# Fitting a nanobody to an antirestriction protein

A largely helical protein surface that mixes aliphatic and aromatic side chains with hydroxyls and charged groups poses a double problem. A binder must cover the nonpolar parts closely, while offering partners to any polar groups it cuts off from water. Here that surface belonged to an antirestriction protein from Gammaproteobacteria, and the binder was a nanobody (VHH) of 115 residues.

Target sequence: MMNNAAQIETAVTANQIPTTSRINALPRHFGRHMMAVETVVFAYMRELVEAYQGGYWEFYDLSNGGFYMAPTGTQELRVSVSGNYFDGDMSPDAAGIVACLFAYGYLANSTGAAALSRHFHWLRDYALDHPEAGKILAAID

Starting nanobody: QLQLVESGGGLVQAGGSMRLSCAASRNLDLFILGWHRQAPGKQRELVAKILAIIAKYADSVKGRFTISRDNTKNTVYLQMNSLKVEDTAVYYCAAYELLDEEEYWGQGTQVTVSS

Folding the sequences together gives this model.
């Protein structure tokens, strides 16, 4: 049997991108699609959260190559996805993941860009082990 | 160059139901789709909208109206139940393309709710 250290799967981790590096995050991950990603993520957030009022968002690199962004804060947001029969509270971090998953799926379909499909799968893999995985997966079903 | 045509309006008794249809000239997958209404002397208001599977409603119609779509028929629907006289208006189908910010509107269909 091969060395099992090479076969041990490490959990996907999220690393917050420092403020000094934020300007390069979207271009690095999405290139020419960077403005579309930002636009569609915010459009989905406004539709997912009834009382969403905006605010500051943090950016995260994932250890598998993925990326997501999410609002700051600890106050839960009410998220509603009528087509999946989901209506529940989740952290701003989880809500951001849901918004990004919807946005990446929308853009993969609309642009055909493989990068958006890769980002969808990378983020979904992270979400499977997230503390709020059950809510995230139910919202995006 | 998206064309939208509403149908299904008419006269209905208070407490009744009615379904509006909006036929589109091409595929609707990449649009926010919506229904708006305008009563005489009032401004046009959003009634319902849908982005993918996420629907939102005006407070005045929550629980009574349902927006849905059938992409195989390029059609969006508004099911209106428990109709009130206050729902009387011209109803307009709308489509909004997120990336190009283009808006498309139908010509409207009259809904009249009698007491």
């Amino acid at each position: 049997m091969m060395n099992n250290a090479a076969q041990i799967e490490t959990a996907v981790t999220a690393n917050q991108i420092p403020t000094t590096s934020r300007i390069n995050a979207l271009p690095r991950h999405f290139g020419r699609h960077m403005m579309a990603v930002e636009t569609v993520v915010f459009a989905y957030m406004r539709e997912l959260v009834e009382a969403y009022q905006g605010g500051y968002w943090e950016f995260y690199d994932l250890s598998n190559g993925g990326f997501y962004m999410a609002p700051t804060g600890t106050q839960e947001l009410r998220v509603s996805v009528s087509g999946n029969y989901f209506d529940g509270d989740m952290s701003p971090d989880a809500a951001g993941i849901v918004a990004c998953l919807f946005a990446y799926g929308y853009l993969a379909n609309s642009t055909g860009a493989a990068a958006l499909s890769r980002h969808f799968h990378w983020l979904r893999d992270y979400a499977l082990d997230h503390p709020e995985a059950g809510k995230i997966l139910a919202a995006i079903d | 160059q998206l064309q939208l045509v509403e149908s299904g309006g008419g006269l209905v008794q208070a407490g009744g139901s009615m379904r509006l249809s909006c036929a589109a000239s091409r595929n609707l997958d990449l649009f926010i789709l919506g229904w708006h209404r305008q009563a005489p002397g009032k401004q046009r208001e959003l009634v319902a909208k849908i982005l993918a599977i996420i629907a939102k409603y005006a407070d005045s119609v929550k629980g009574r109206f349902t927006i849905s779509r059938d992409n195989t028929k390029n059609t969006v629907y508004l099911q209106m139940n428990s109709l009130k006289v206050e729902d009387t208006a011209v109803y307009y189908c709308a489509a909004y393309e997120l990336l190009d910010e283009e808006e498309y509107w139908g010509q409207g269909t009259q809904v009249t709710v009698s007491s």

All structures and outcomes were computed rather than measured, so every effect on binding should be read as a prediction. Residues are numbered sequentially along each chain, not by an antibody scheme. Substitutions were always in the binder, within its binding loops CDR1, CDR2 and CDR3. Each variant was compared with the parent sequence, meaning the best design up to that point.

## 1. I53T+A55P

This variant put a hydroxyl at CDR2 position 53 and a rigid proline at 55. The starting design had no reliable placement on the target, so the contacts of its residues were unknown. I53T+A55P in the binder was expected to lower affinity for the target. The variant could not be placed either, and the parent sequence stayed.

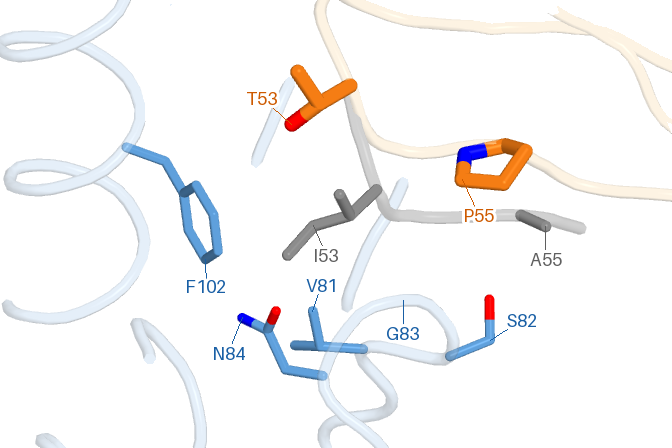
I53T+A55P, with old side chains in gray, new ones in orange, and target residues V81, S82, G83, N84 and F102 in blue. In every panel, a dashed line is a polar contact in that particular model; the discussion ignores those that don't recur across predictions.

## 2. I54V

I54V shortened a CDR2 side chain by one carbon while keeping its branch near the backbone. The variant gave a predicted loss of affinity and was dropped. No dependable structure emerged to explain why.

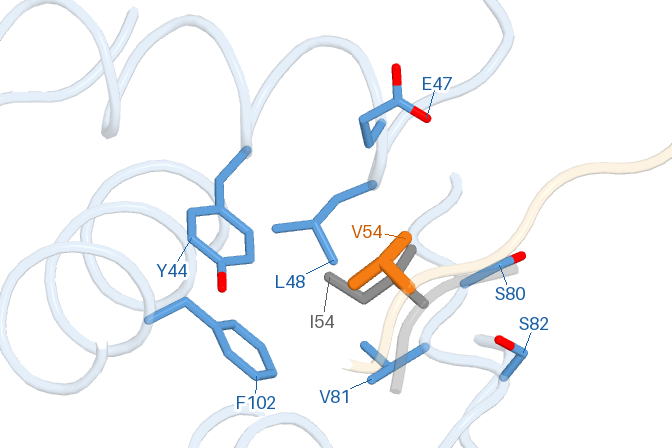
I54V with target residues including Y44, E47, L48 and F102.

## 3. K49Y+I53N+K56D

In CDR2, one lysine became aromatic, another became acidic, and an isoleucine became a polar amide. This combination tended to worsen modeled binding and was discarded. The loop's charge became more negative, but no contacts could be assigned to connect that with the result.

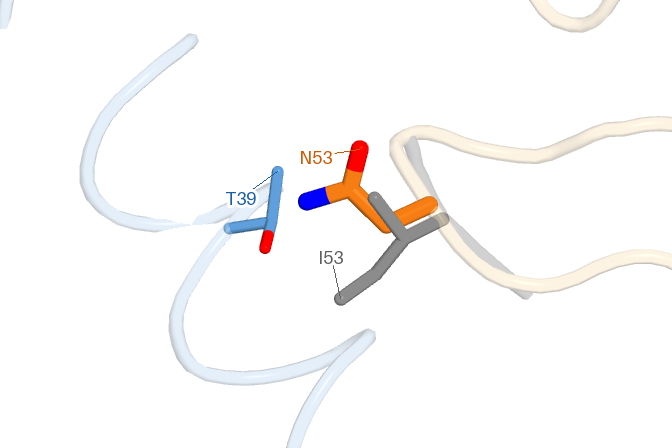
I53N and target T39, with the old binder laid onto the new pose.

## 4. L30K

L30K exchanged a nonpolar CDR1 side chain for a flexible, positively charged one. One would expect this variant, compared with the parent sequence, to bind the target about as tightly. Its placement remained uncertain, and leucine was kept.

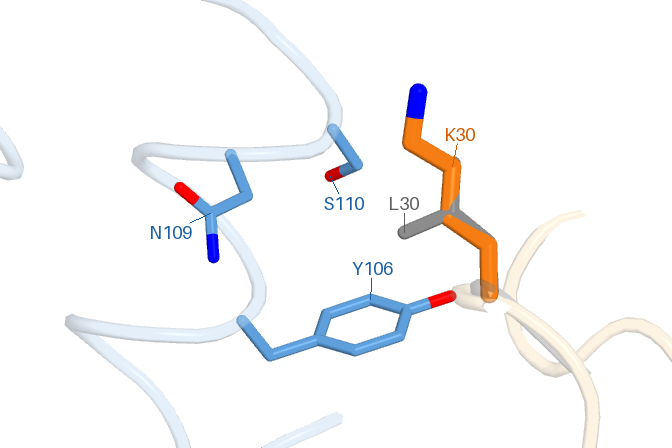
L30K with target Y106, N109 and S110.

## 5. L51I+I54T

These CDR2 substitutions moved the branch point at 51 and added polarity at 54. Swapping in L51I+I54T left the nanobody a weaker predicted binder of the target. The models offered no structural reason, and the pair was set aside.

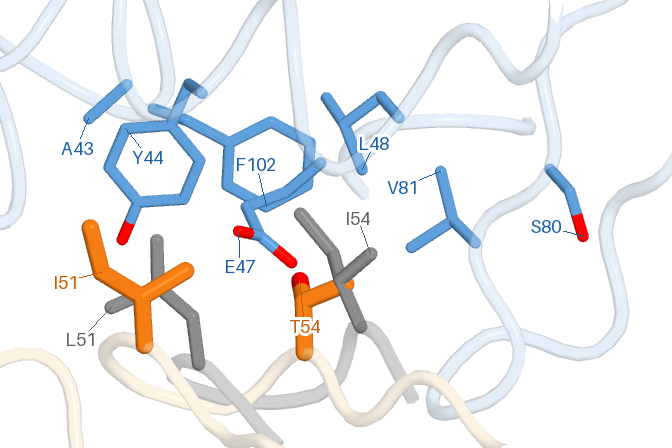
L51I+I54T with target residues including A43, Y44, E47 and L48.

## 6. L51T+I54D+L99Y

CDR2 traded hydrocarbon side chains for a hydroxyl and a carboxylate, while CDR3 gained an aromatic ring at 99. With these substitutions made, the binder was predicted to bind worse, so none was kept. Lost nonpolar surface in CDR2 may have mattered, though there was no trustworthy interface to check.

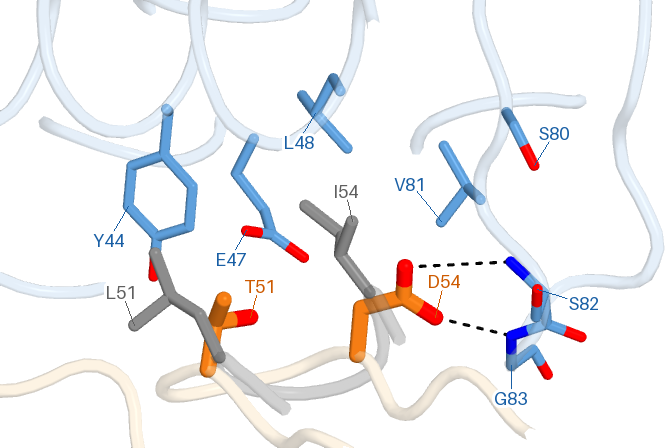
L51T+I54D with target residues including Y44, E47, L48 and S82.

## 7. L30V+A55N+K56H

This variant shortened L30 in CDR1 and placed an amide and an imidazole side by side in CDR2. L30V+A55N+K56H was expected to reduce affinity for the target. The cause was unresolved, and the parent sequence stood.

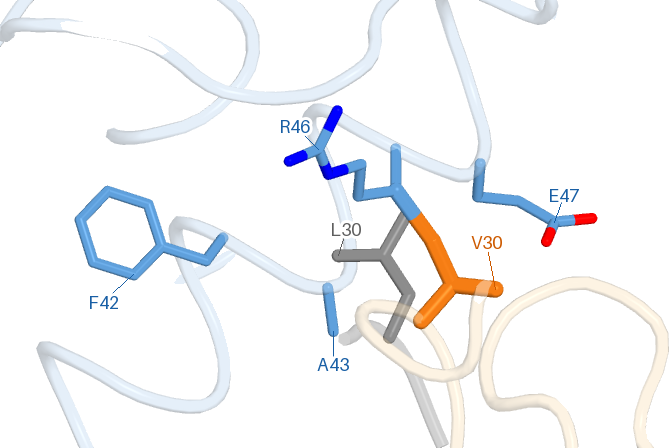
L30V with target F42, A43, R46 and E47, the old binder overlaid on the new pose.

## 8. L30G+I53T+E103W

Each loop changed, with glycine entering CDR1, threonine entering CDR2, and tryptophan replacing an acid in CDR3. The result was a predicted affinity loss. With no credible pose to show which substitution mattered, all three were left behind.

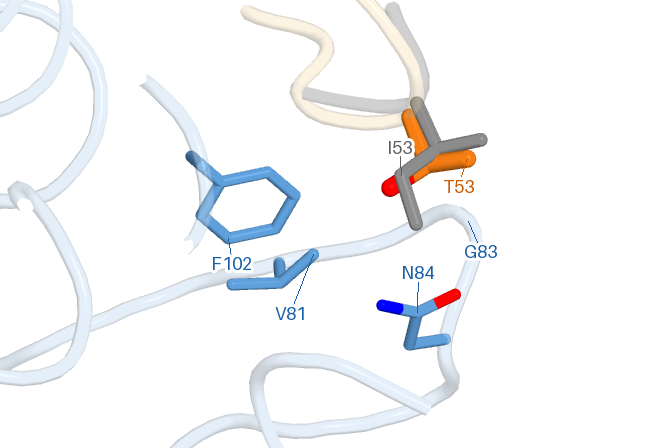
I53T with target V81, G83, N84 and F102.

## 9. I32L

Consider I32L, which kept the size of a CDR1 residue of unknown contacts but moved its branch away from the backbone. It tended to improve modeled binding, and the variant became the parent sequence.

The nanobody now took a well-defined position on the target, yet L32 only grazed target E47. So slight a contact hardly explains the gain. Leucine may instead have suited the shape of the binder's own loops.

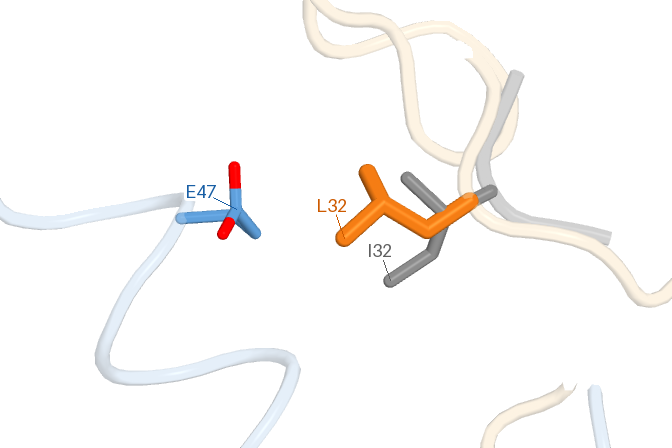
I32L with target E47.

## 10. I54T+A55H+L98Y

In the new parent sequence, CDR2 residue I54 lay against target Y44, E47 and L48, and the backbone of A55 hydrogen-bonded to target S82. In CDR3, L98 rested on target A43 and Y106. One would expect I54T+A55H+L98Y, compared with that parent, to bind far more weakly.

The defined pose disappeared, and the variant was rejected. Polarity at 54 or bulky rings at 55 and 98 could have disturbed the fit.

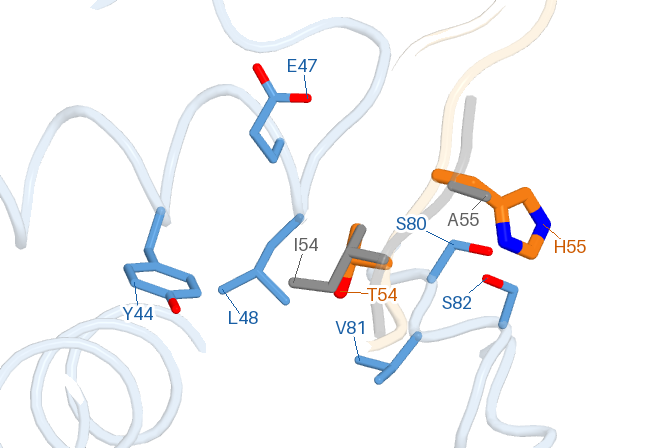
I54T+A55H laid onto the earlier design's pose, with target residues including Y44, E47, L48 and S82.

## 11. I53T+I54V+A55P

This variant altered I54 and A55 along with their neighbor I53, which nestled against target V81, G83 and F102 and hydrogen-bonded through its backbone to target S82 and G83. Swapping in all three left a far weaker predicted binder, which was not kept.

No reliable placement remained. Proline restricts the backbone and lacks an amide hydrogen, so it may have upset this hydrogen-bonded stretch, but its effect was not isolated.

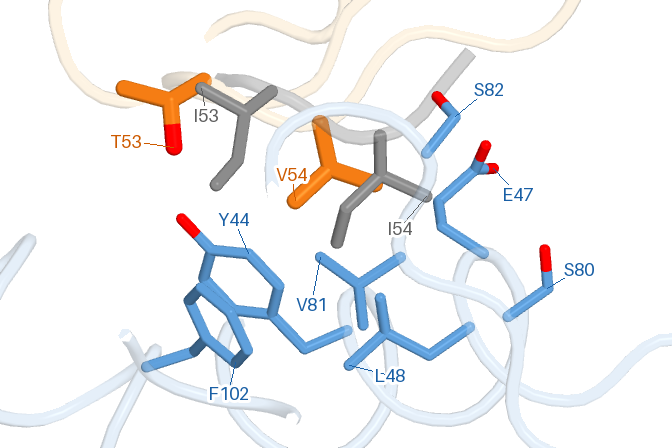
I53T+I54V with target residues including Y44, L48, S82 and F102.

## 12. I53V+I54L+L99R

Conservative changes at the same CDR2 isoleucines accompanied an arginine at CDR3 position 99, where leucine had touched target A36. With these made, the binder was predicted to bind far worse, and the parent sequence stayed.

The new contacts were indeterminate. A charge beside a nonpolar alanine could be costly, although altered CDR2 shape was also a possible cause.

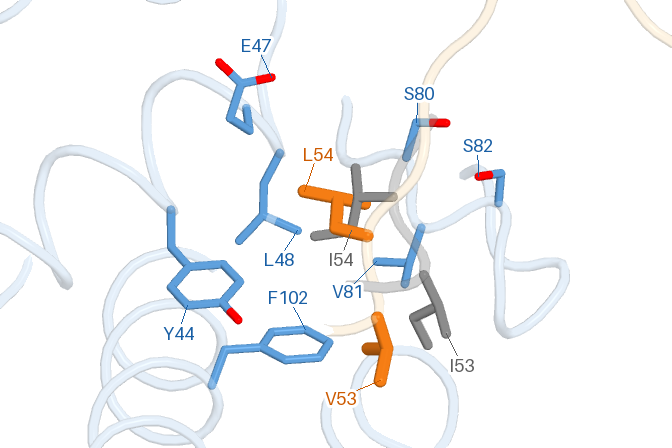
I53V+I54L with target residues including Y44, E47, V81 and F102.

## 13. L30G+I53T+I54V

Besides trimming I53 and I54, this variant removed the side chain of L30. That CDR1 residue had leaned on target Y106 and S110, with its backbone hydrogen-bonded to Y106. L30G+I53T+I54V was expected to lower affinity sharply and was discarded.

The binder no longer settled into a clear position. Glycine may have both sacrificed packing and loosened CDR1, though the CDR2 changes could have contributed.

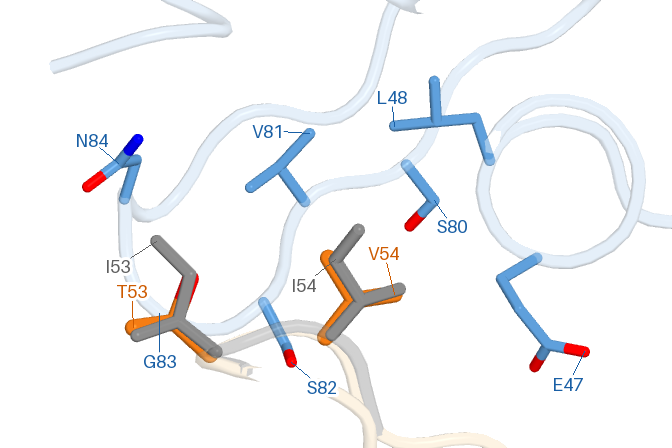
I53T+I54V laid onto the earlier design's pose, with target residues including E47, L48, V81 and S82.

## 14. L30G+I53T+A55P

These substitutions affected both the CDR1 contact with target Y106 and the CDR2 stretch along target V81 to G83. The variant gave a large predicted loss of affinity and was dropped.

Its interface could not be defined. Glycine and proline both change backbone preferences, a plausible hazard where the backbone itself had formed hydrogen bonds to the target.

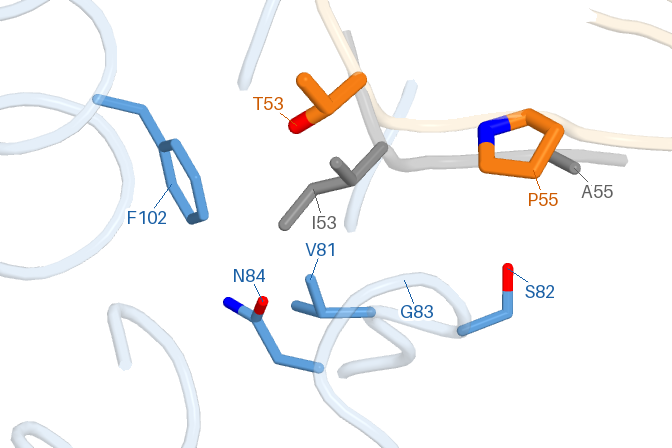
I53T+A55P with target V81, S82, G83, N84 and F102.

## 15. K49N+I53T+L99M

Consider K49N+I53T+L99M. In the parent sequence, CDR2 residue K49 formed a salt bridge with target E47, I53 held the target segment around S82, and L99 met target A36. The combination tended to improve predicted binding and became the parent sequence.

M99 spread across target M35, A36 and T39, whereas N49 only brushed E47 and T53 made no lasting contact. Elsewhere, binder D29 gained hydrogen bonds to target Y106 and S110, and binder L51 reached target A43. Binder L30 and I54 lost touch with target S110 and L48, respectively, and binder K56 lost its hydrogen bond to the target E47 backbone.

Flexible, nonpolar methionine may have followed the helix better than leucine, but no single substitution can take the credit. I53T had previously appeared only in unfavorable combinations, a reminder that a group's outcome need not apply to each member.

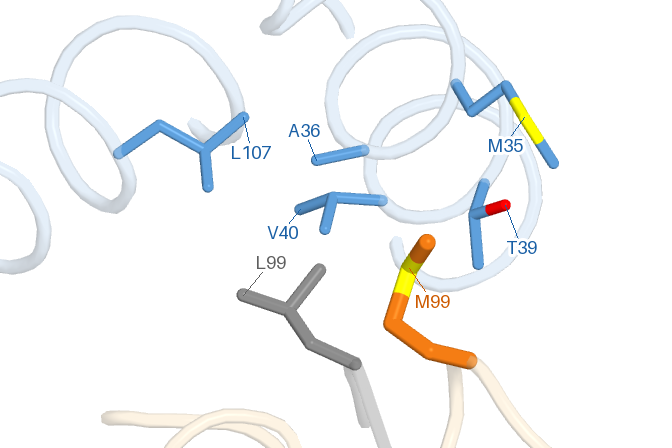
L99M with target M35, A36, T39, V40 and L107.

## 16. A52I

A52I enlarged a small CDR2 residue that sat against target Y106. One would expect this variant, compared with the parent sequence, to bind more weakly, so alanine stayed.

I52 touched target Y44 as well as Y106, and binder I54 regained target L48, but binder D29 lost its hydrogen bonds to Y106 and S110. A branched side chain between the tyrosines may have pushed the loops out of their preferred fit despite the added contact.

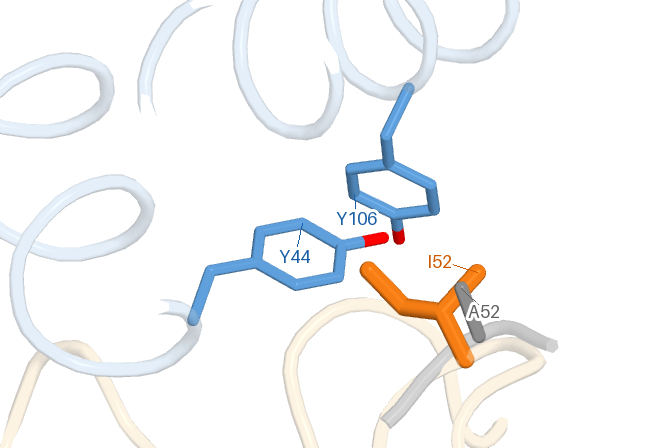
A52I with target Y44 and Y106.

## 17. D29N+L51R

D29N neutralized the CDR1 acid that hydrogen-bonded to target Y106 and S110. L51R put a charge in CDR2 where leucine had covered target A43, Y44 and E47. Swapping in the pair left a far weaker predicted binder, and it was rejected.

No convincing pose survived. Arginine might seem a natural partner for E47, but burying its charge in place of leucine could have cost more than it returned. A contribution from D29N could not be excluded.

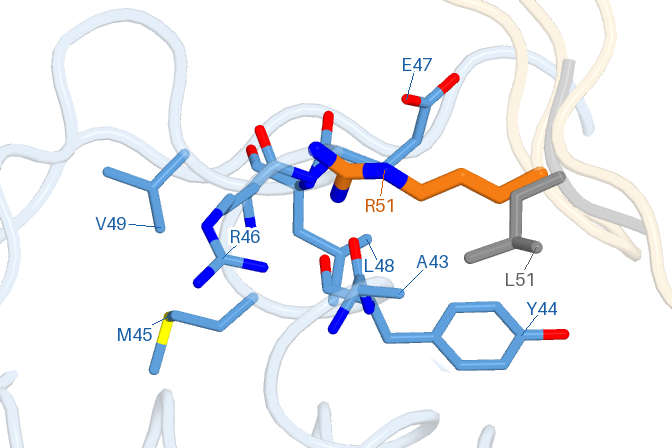
L51R laid onto the earlier design's pose, with target residues including A43, Y44, R46 and E47.

## 18. A52G+I54V

Both substitutions removed a carbon from CDR2, where A52 had touched target Y106 and I54 had contacted target Y44, E47 and F102. With A52G+I54V made, the binder was predicted to bind better, and both were carried forward.

G52 only skimmed target Y44 and Y106, while V54 fitted against Y44, L48 and F102. Target E47 gained packing from binder L32 and a hydrogen bond from binder N49, and the binder's L51 backbone bonded to target Y44. Binder D29 lost its hydrogen bonds to target Y106 and S110, and the A55 backbone released target S82.

Smaller residues may have let CDR2 settle closer to the helix, consistent with the result for A52I. That variant had also lost the D29 bonds, so their loss alone was a poor guide. I54V by itself had been unfavorable in the starting design, which suggests that its effect depended on context or that glycine outweighed it.

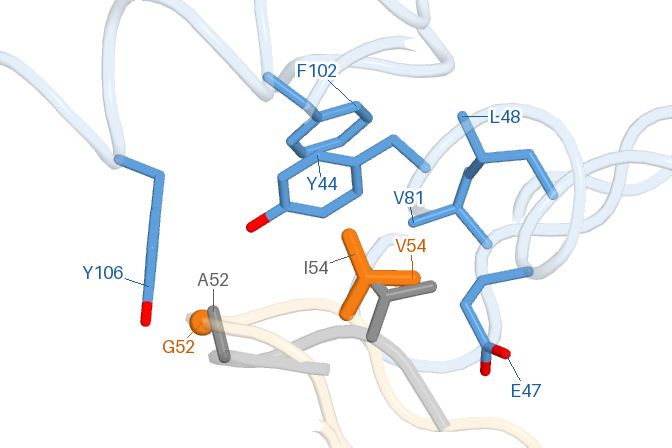
A52G+I54V with target Y44, E47, L48, V81, F102 and Y106.

## What the target wants from a binder

The best design overall carried I32L+K49N+A52G+I53T+I54V+L99M. It had a confidently modeled interface and was predicted to bind far better than the starting nanobody.

Final sequence: QLQLVESGGGLVQAGGSMRLSCAASRNLDLFLLGWHRQAPGKQRELVANILGTVAKYADSVKGRFTISRDNTKNTVYLQMNSLKVEDTAVYYCAAYELMDEEEYWGQGTQVTVSS

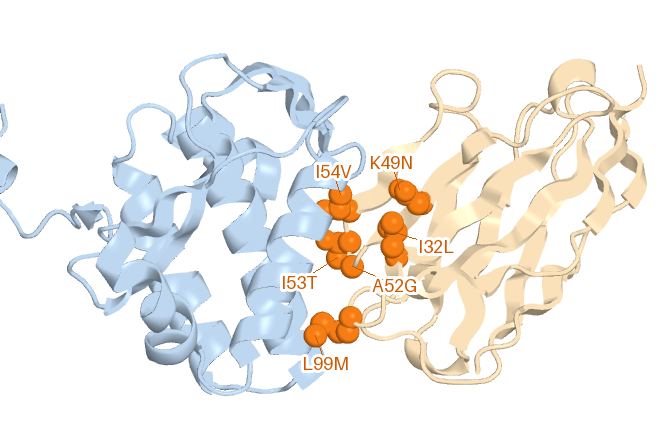
The whole final complex, with the target in pale blue, the binder in pale orange, and side chains that differ from the start as orange spheres.

The predictions favored a nonpolar core in CDR2, with L51 against target A43, Y44 and E47, and a compact V54 against target Y44, L48 and F102. Position 52 between them did best when small. Nonpolar CDR3 side chains extended this surface, with L98 on target A43 and the flexible M99 across M35, A36 and T39. In CDR1, leucine was preferred to isoleucine at 32, L30 covered target Y106, and D29 rested against target S110.

The favored design also supplied polar partners. Target E47 received a hydrogen bond from binder N49 and a salt bridge from binder K56, while target Y44 and Y106 bonded to the binder backbone at L51 and L30, respectively.

The predictions argued most directly against bulk at 52. On the less certain evidence of combined substitutions, they also disfavored arginine at 51 or 99, polar side chains at 54, proline at 55 and glycine at 30.